The starting design was a 91-residue minibinder modelled against the ribonuclease P protein component from Thermodesulfobacteriales, with its three-stranded sheet lying on the target's surface. All structures and binding effects described here were inferred by computation, not observed experimentally.

Target sequence: MSRVSGPHEYPVRTQDSEEPAPQGALATHGLKDLKGEGLSRAERLSRKRDFERVFRKGKRMDLPYLRVVYAPNEFPFRRIGFAVSKKVGKAVVRNRIKRLLREVFRRNKDLFPPGCDLVFIPRREILRLGPEELARELARAFGKRC

Starting design: EEEEEEEELSPEEKELENYLKEKYKELEKLSGGKVFIAYFWERDEETGERYMEVFVFFEGEPNGIVEDIPVDDFNKLKELVEEVEEFIKSQ

Here is the predicted structure of the unmutated complex.
Amino acid sequence: MSRVSGPHEYPVRTQDSEEPAPQGALATHGLKDLKGEGLSRAERLSRKRDFERVFRKGKRMDLPYLRVVYAPNEFPFRRIGFAVSKKVGKAVVRNRIKRLLREVFRRNKDLFPPGCDLVFIPRREILRLGPEELARELARAFGKRC
Amino acid sequence: EEEEEEEELSPEEKELENYLKEKYKELEKLSGGKVFIAYFWERDEETGERYMEVFVFFEGEPNGIVEDIPVDDFNKLKELVEEVEEFIKSQ
């Protein structure tokens, strides 16, 4: 059960009116993340609706160096997205953090819940961890399963 | 039975929240439904100060924007809203 996280206020998801989804491909074609380090396009979150669902219906896990918000998806595989604060550092630092997390995810997919979308929200201190230590922390947090 | 405590928002926190809610309606319309904004109320463990952690996601973008807005720094929230508005207009 999430601690004290209760229903977080989201500014506007009180309406279930459909939003016109962007037709998608145009706004997302550059989002394959050519340096996704082994992540296929299908494994990356990019749809506004998917981020919205994760934040509205998902669970929150707070680790010392990383918050993860995650929710089941409709696929047999995991998908990830990122939200990295500017306070974490300049663009090069933020990109290093995303690369670290992508590497850990790619090499340790079984640590994460199957069929889930996950949004990684790192804190600046995450760079004190190497990939192996971060993987161990995540394994502990998710119980090596999910 | 134990009731989980929920922190009640101060008047200043409510003002931030109301501003963000109103601006999000405007930004969502401006973007044609392509922007999603969420937030958490957080507390700095060292200082005890409350802040609003705001997340902004755009359709088609795999990376969201995150800003920590101190309760007493309303201008920082206004600046974030302006940045989001400018990005939407640049589309």
């Amino acid at each position: 059960m999430s601690r004290v996280s209760g229903p977080h206020e989201y500014p506007v998801r009180t309406q279930d009116s459909e939003e016109p989804a962007p037709q998608g491909a145009l706004a997302t074609h550059g989002l394959k993340d050519l340096k996704g380090e082994g992540l296929s396009r299908a494994e990356r979150l990019s749809r506004k609706r998917d981020f919205e669902r994760v934040f509205r219906k998902g669970k929150r896990m707070d680790l010392p160096y990383l918050r993860v918000v995650y929710a089941p998806n409709e696929f047999p595989f995991r998908r990830i997205g990122f939200a990295v604060s500017k306070k974490v550092g300049k663009a090069v630092v933020r990109n290093r953090i995303k690369r670290l997390l992508r590497e850990v995810f790619r090499r340790n997919k079984d640590l994460f819940p199957p069929g889930c979308d996950l949004v990684f929200i790192p804190r600046r201190e995450i760079l004190r961890l190497g990939p192996e230590e971060l993987a161990r922390e995540l394994a502990r947090a998710f119980g090596k399963r999910c | 039975e134990e009731e989980e405590e929920e922190e009640e928002l101060s008047p200043e926190e409510k003002e931030l929240e109301n501003y963000l809610k109103e601006k999000y309606k405007e930004l969502e319309k401006l973007s044609g439904g392509k922007v999603f904004i969420a937030y958490f109320w957080e507390r700095d463990e060292e200082t005890g100060e409350r802040y609003m952690e705001v997340f902004v996601f755009f359709e088609g973008e795999p990376n969201g924007i995150v800003e920590d807005i101190p309760v007493d720094d309303f201008n920082k929230l206004k600046e974030l809203v302006e940045e989001v508005e400018e990005f939407i207009k640049s589309q």

Binder F36, F40, F55 and F57 covered a patch that included target F51, F55, A83, V119 and I121. The binder's third strand made backbone hydrogen bonds to target F82 and S85, and glutamates paired with surrounding lysines and arginines. Each variant was built on and compared with the current lead, initially this design.

E42F replaced a first-strand glutamate that formed salt bridges with target R60 and R67. Under this replacement, predicted binding was worse. The binder shifted, its F40 gained contact with target Y10, and F42 only grazed target R67 and R123. Lost charge pairing may have contributed.

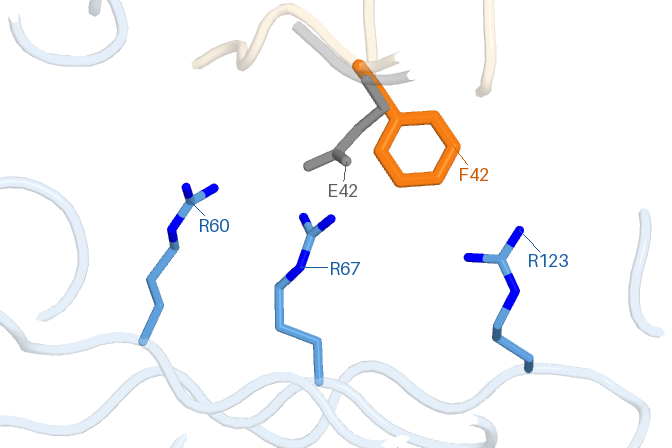
E42F near target R60, R67 and R123, with the old side chain in gray, the new one in orange and target residues in blue. Each close-up shows one of several predicted models, with close polar atoms joined by dashes; the text follows the consensus of the predictions, so the two can differ.

E42Y exchanged the same salt-bridging glutamate for tyrosine. Per the model, binding moved neither up nor down. The pose changed and Y42 held no stable target contact. Losing the salt bridges therefore could not alone explain the phenylalanine result; the more polar tyrosine may have been easier to accommodate near the arginines.

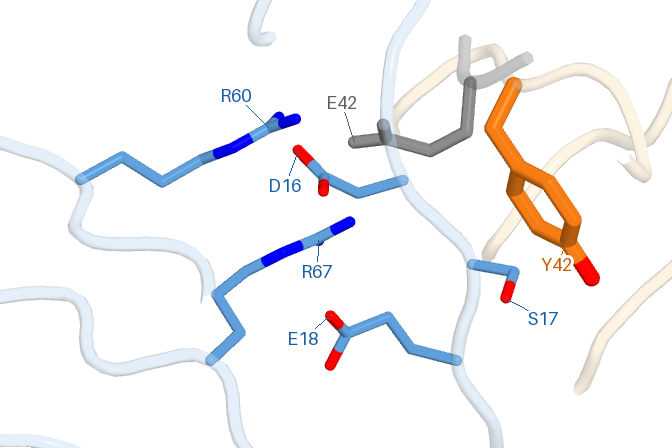
E42Y with target D16, S17, E18, R60 and R67.

V35F enlarged a first-strand residue that only brushed target K48. The predicted outcome was a loss of binding. The binder moved, and F35 made the same marginal contact, so the contacts did not explain the loss.

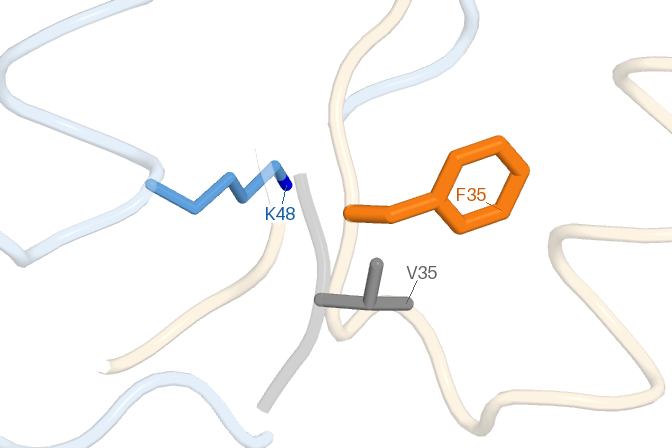
V35F beside target K48.

F36K+K76E replaced a first-strand ring that lay against target R13, K48, F51, E52 and F55, and a second-helix lysine close to the like charge of target K87. The computed effect on binding was strongly negative. No reliable pose emerged. Loss of the aromatic packing was a plausible cause, although the two replacements were not separated.

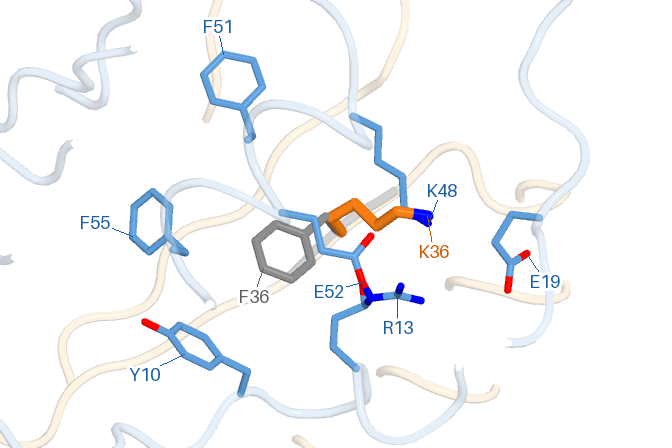
F36K, laid onto the earlier design's pose, with target R13, K48, F51, E52 and F55.

F36E changed that ring alone, removing the side chain that rested on target F51, F55 and their neighbors. Under F36E, predicted binding was far worse, and the binder could not be placed with confidence. Since variants with either charge here fared badly, the position probably needed a nonpolar surface against the target's rings, despite the charged residues nearby.

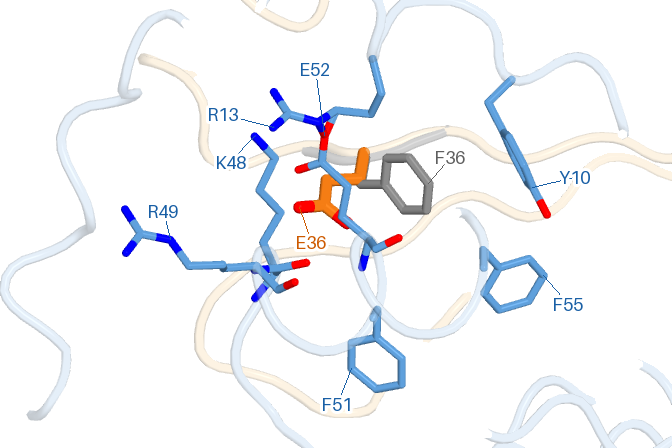
F36E, laid onto the earlier design's pose, with target R13, K48, F51, E52 and F55.

A38G+F55A trimmed binder A38, which lightly touched target F55, and binder F55, which packed from the second strand against target F55, A83 and I121. Modelled binding moved downward. In the shifted pose, G38 still grazed target F55, binder A55 reached only that same ring, and binder D68 left target K87. Reduced hydrophobic coverage was a likely reason, though glycine may also have loosened the strand.

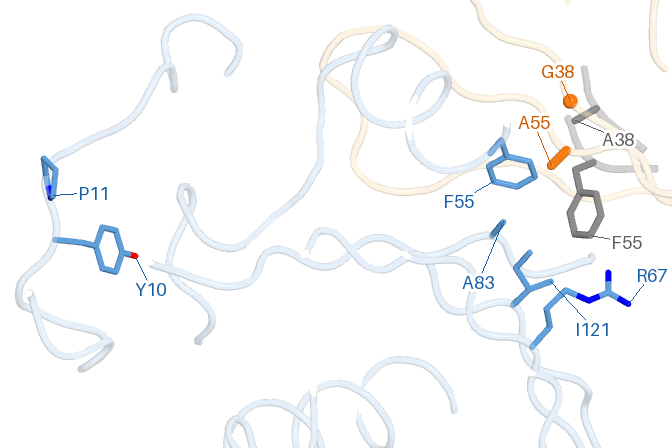
A38G+F55A with target F55, A83 and I121.

I37R+G64V altered a first-strand isoleucine with no persistent target contact and a third-strand glycine whose backbone hydrogen-bonded to that of target F82. The predicted outcome was a large loss of binding. The model settled on no dependable pose. Valine may have crowded the closely paired backbones, or arginine may have disturbed the binder's sheet; neither was tested alone.

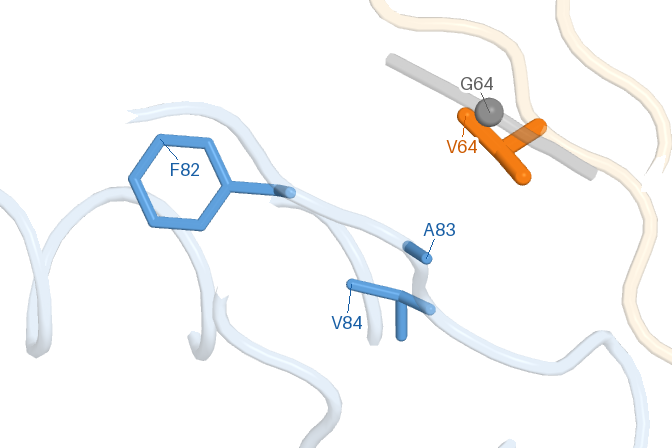
G64V with target F82, A83 and V84.

E53Q+V66A changed a second-strand glutamate salt-bridged to target R67, and a third-strand valine that contacted target A83, V84 and S85 and hydrogen-bonded through its backbone to S85. The computed effect on binding was positive, and this variant became the current lead. Q53 hydrogen-bonded to target R67, while A66 kept the A83 contact and the S85 bond. The pose shifted, and binder E67 lost its salt bridge to target K86. A smaller side chain may have let the strand seat more comfortably, but the gain could not be assigned to either replacement.

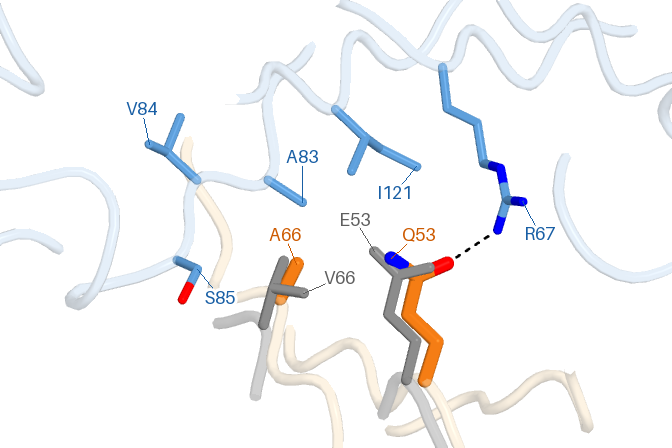
E53Q+V66A with target R67, A83, V84 and S85.

E61Q neutralized a loop glutamate that rested on target L31. Under E61Q, predicted binding was essentially unaffected. The binder repositioned, and Q61 formed a backbone hydrogen bond with the backbone of target S46 instead. The negative charge appeared dispensable here.

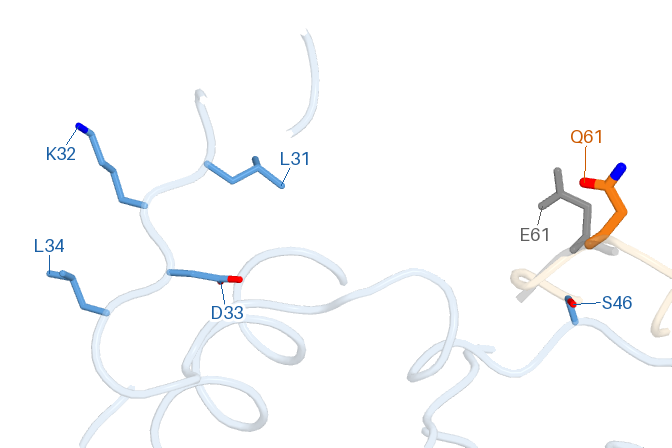
E61Q with target L31 and S46.

F55R+E61D replaced the binder ring lying on target F55, A83 and I121, and shortened the loop glutamate that touched target L31. Per the model, binding moved sharply downward. No trustworthy pose was obtained. Burying arginine in a hydrophobic patch was the likelier cause, given that position 61 had tolerated glutamine, but E61D was not examined separately.

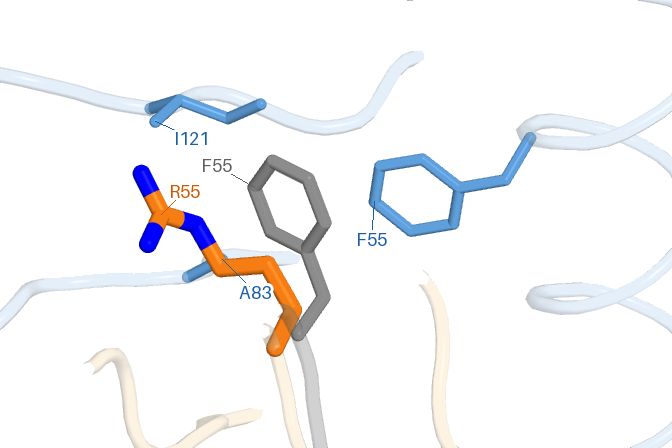
Binder F55R with target F55, A83 and I121.

W41I replaced a first-strand tryptophan that made no lasting contact with the target. The predicted outcome was no real change in binding. Although the pose moved, I41 also stayed clear of the target, consistent with a position outside the interface.

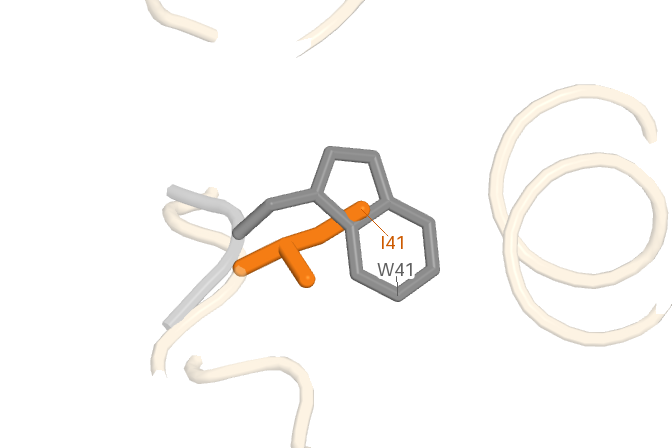
W41I, with no target residue close enough to be drawn.

I65V shortened a third-strand residue in slight contact with target A83 and V84. The computed effect on binding was neutral. V65 kept those light contacts, suggesting that the extra methyl group had contributed little.

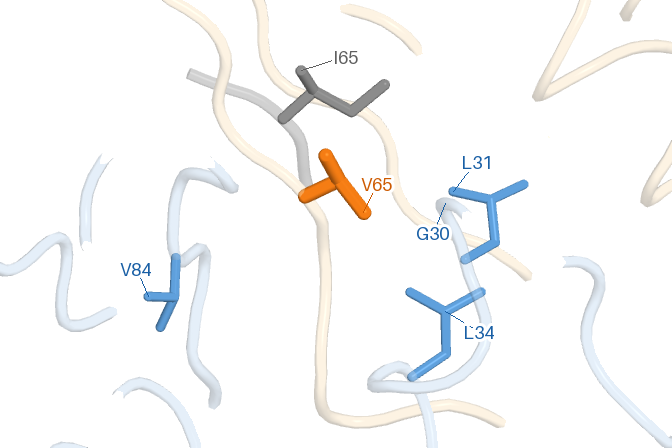
I65V with target G30, L31, L34 and V84.

P62N replaced a loop proline that lay against target R44 and shared a backbone hydrogen bond with target F82. Under P62N, predicted binding was better, and the variant became the current lead, retaining E53Q+V66A. N62 preserved both contacts and added hydrogen bonds to the backbone of target L45 and I80. Its amide probably satisfied polar backbone groups that proline's ring could not. The pose also adjusted, bringing binder Y24 onto target P11 and V12, and binder Y39 onto P11.

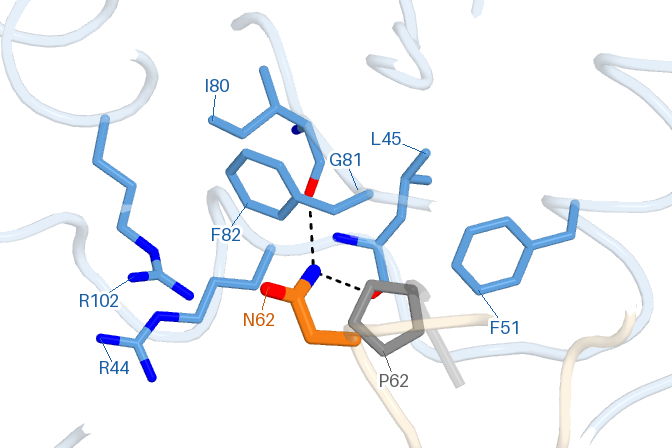
P62N with target R44, L45, I80 and F82.

E2N+E6D changed two glutamates near the binder's N-terminus, neither in sustained contact with the target. Modelled binding moved neither up nor down. The new residues likewise stayed out of the interface. In the altered pose, binder Y24 and Y39 lost their contacts with target P11 and V12, suggesting that these mattered little.

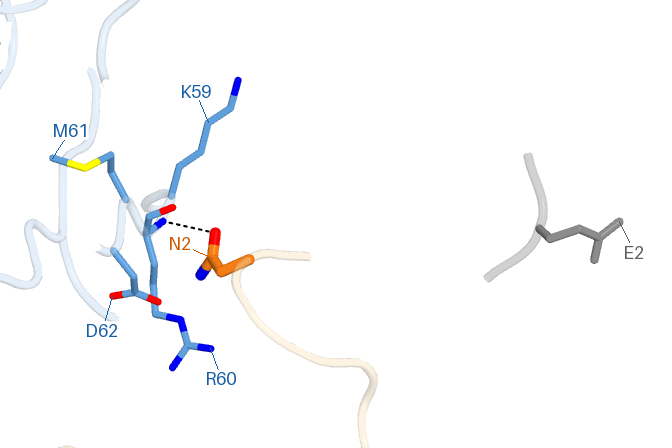
E2N, with the old binder laid onto the new pose, near target K59, R60, M61 and D62.

F57I replaced the second-strand ring that packed against target F51, F55, A83 and V119. The predicted outcome was a large loss of binding. I57 retained target F51 and F55 but no longer reached A83 or V119. As the binder shifted, its F40 left target R67, while its N63 met target F82 and its G64 gained a backbone bond to target V84. Hydrophobicity alone appeared insufficient, probably because the shorter, branched side chain could not fill the ring's space.

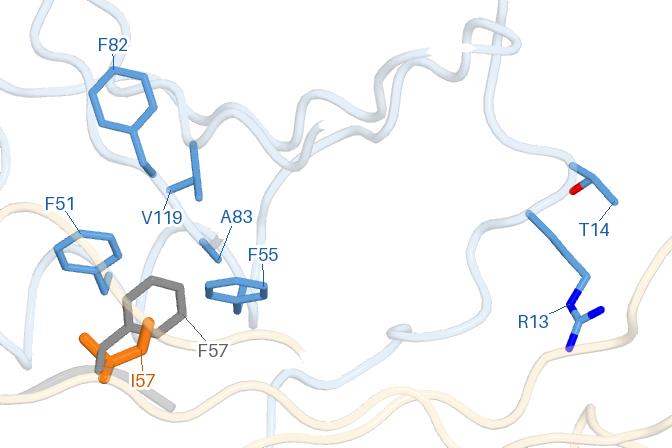
F57I with target F51, F55, A83 and V119.

N63D put a negative charge on a third-strand residue that lay against target K98. The computed effect on binding was neutral. D63 kept that contact and formed a salt bridge with K98, while a change in pose removed the binder Y24 and Y39 contacts with target P11 and V12. The ion pair may have done little more than repay the cost of drawing the charges out of water.

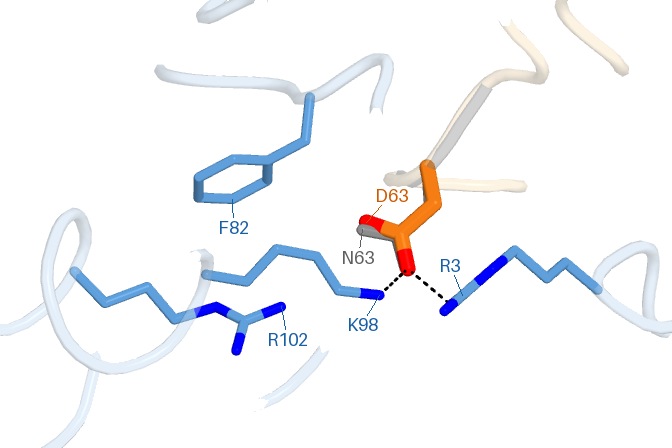
N63D with target F82, K98 and R102.

E6D+N63D combined a replacement at a non-contacting loop glutamate with the same change to the asparagine on target K98. Under this pair, predicted binding was about the same. D6 stayed off the target, D63 again formed the salt bridge, and binder Y24 slipped away from target P11. The added ion pair again brought no evident advantage.

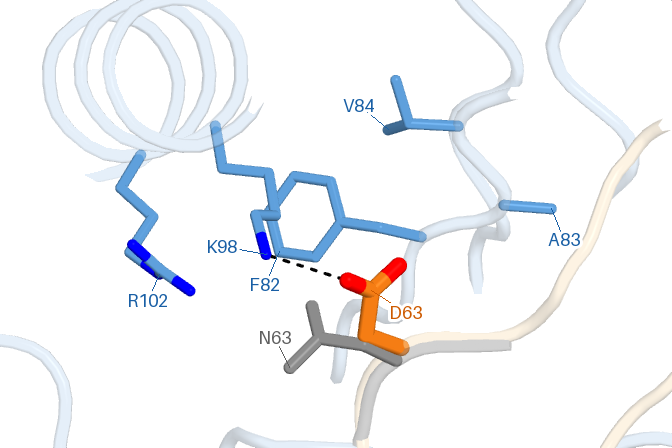
N63D with target F82, A83, V84, K98 and R102.

I65L reshaped the third-strand isoleucine, which in the current lead only skimmed target A83. Per the model, binding held roughly level. L65 lightly touched target A83 and V84, and the pose shifted away from the tyrosine contacts with target P11 and V12. As with valine, the result suggested a peripheral position tolerant of similar aliphatic residues.

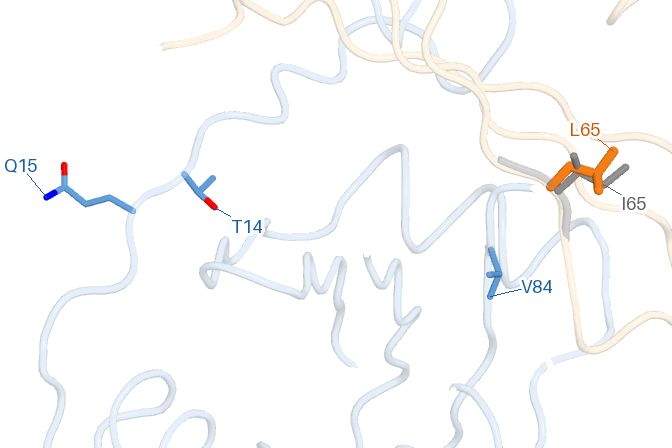
I65L with target T14, Q15 and V84.

E61Q+N63D altered the loop glutamate, now in faint contact with target L45, S46 and F51, and the asparagine on target K98. The predicted outcome was no real change in binding. Q61 kept the faint contacts, and D63 packed against target F82 and K98, forming a salt bridge with the lysine. The pose moved and the tyrosine contacts with target P11 and V12 were again lost. Two individually neutral replacements thus remained neutral together.

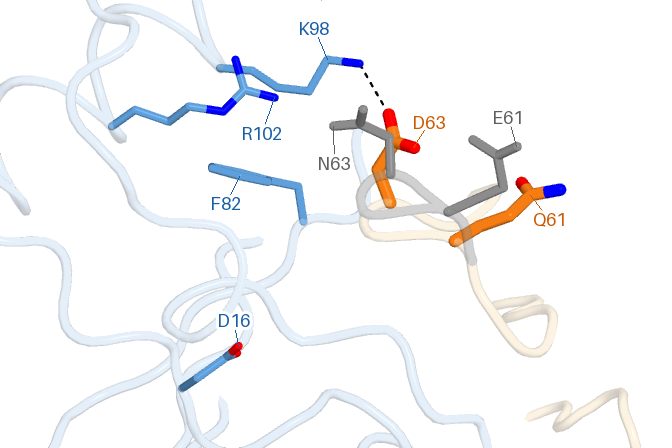
E61Q+N63D with target D16, F82, K98 and R102.

The best design overall carried E53Q+V66A+P62N. Its predicted binding was far better than that of the starting design, and its interface was modelled with confidence.

Final design: EEEEEEEELSPEEKELENYLKEKYKELEKLSGGKVFIAYFWERDEETGERYMQVFVFFEGENNGIAEDIPVDDFNKLKELVEEVEEFIKSQ

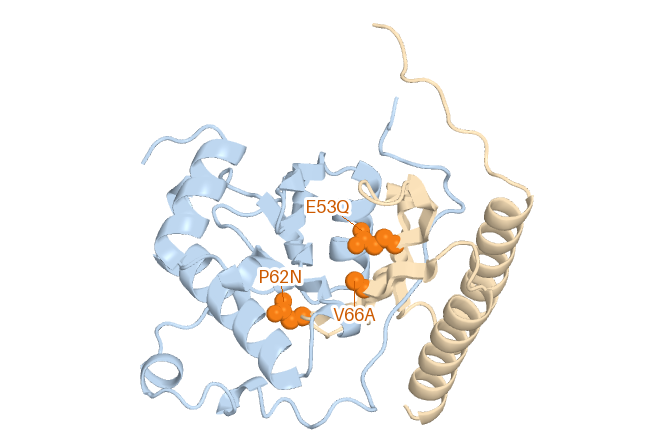
The whole final complex, with the target in pale blue, the binder in pale orange and the side chains that differ from the start as orange spheres.

Against this target, the predictions favored an aromatic core, with binder F36, F55 and F57 covering target F51, F55, A83, V119 and I121. Variants with a charge at binder position 36 or 55, or a smaller side chain at 55 or 57, all fared worse, although only F36E and F57I were tested alone.

Beside that core, the predictions favored a close backbone fit along target F82 to S85. Asparagine at binder position 62 supplied hydrogen bonds to the target backbone, glycine remained the safer choice at 64, and alanine at 66 was favored in combination with glutamine at 53, facing target R67. Binder E28, E42, E59 and E83 complemented the basic rim, but a salt bridge added at 63 gave no predicted gain. Binder positions 2, 6, 41, 61 and 65 tolerated the replacements E2N, E6D, W41I, E61Q, I65V and I65L, whereas the predictions argued against phenylalanine at 35 or 42.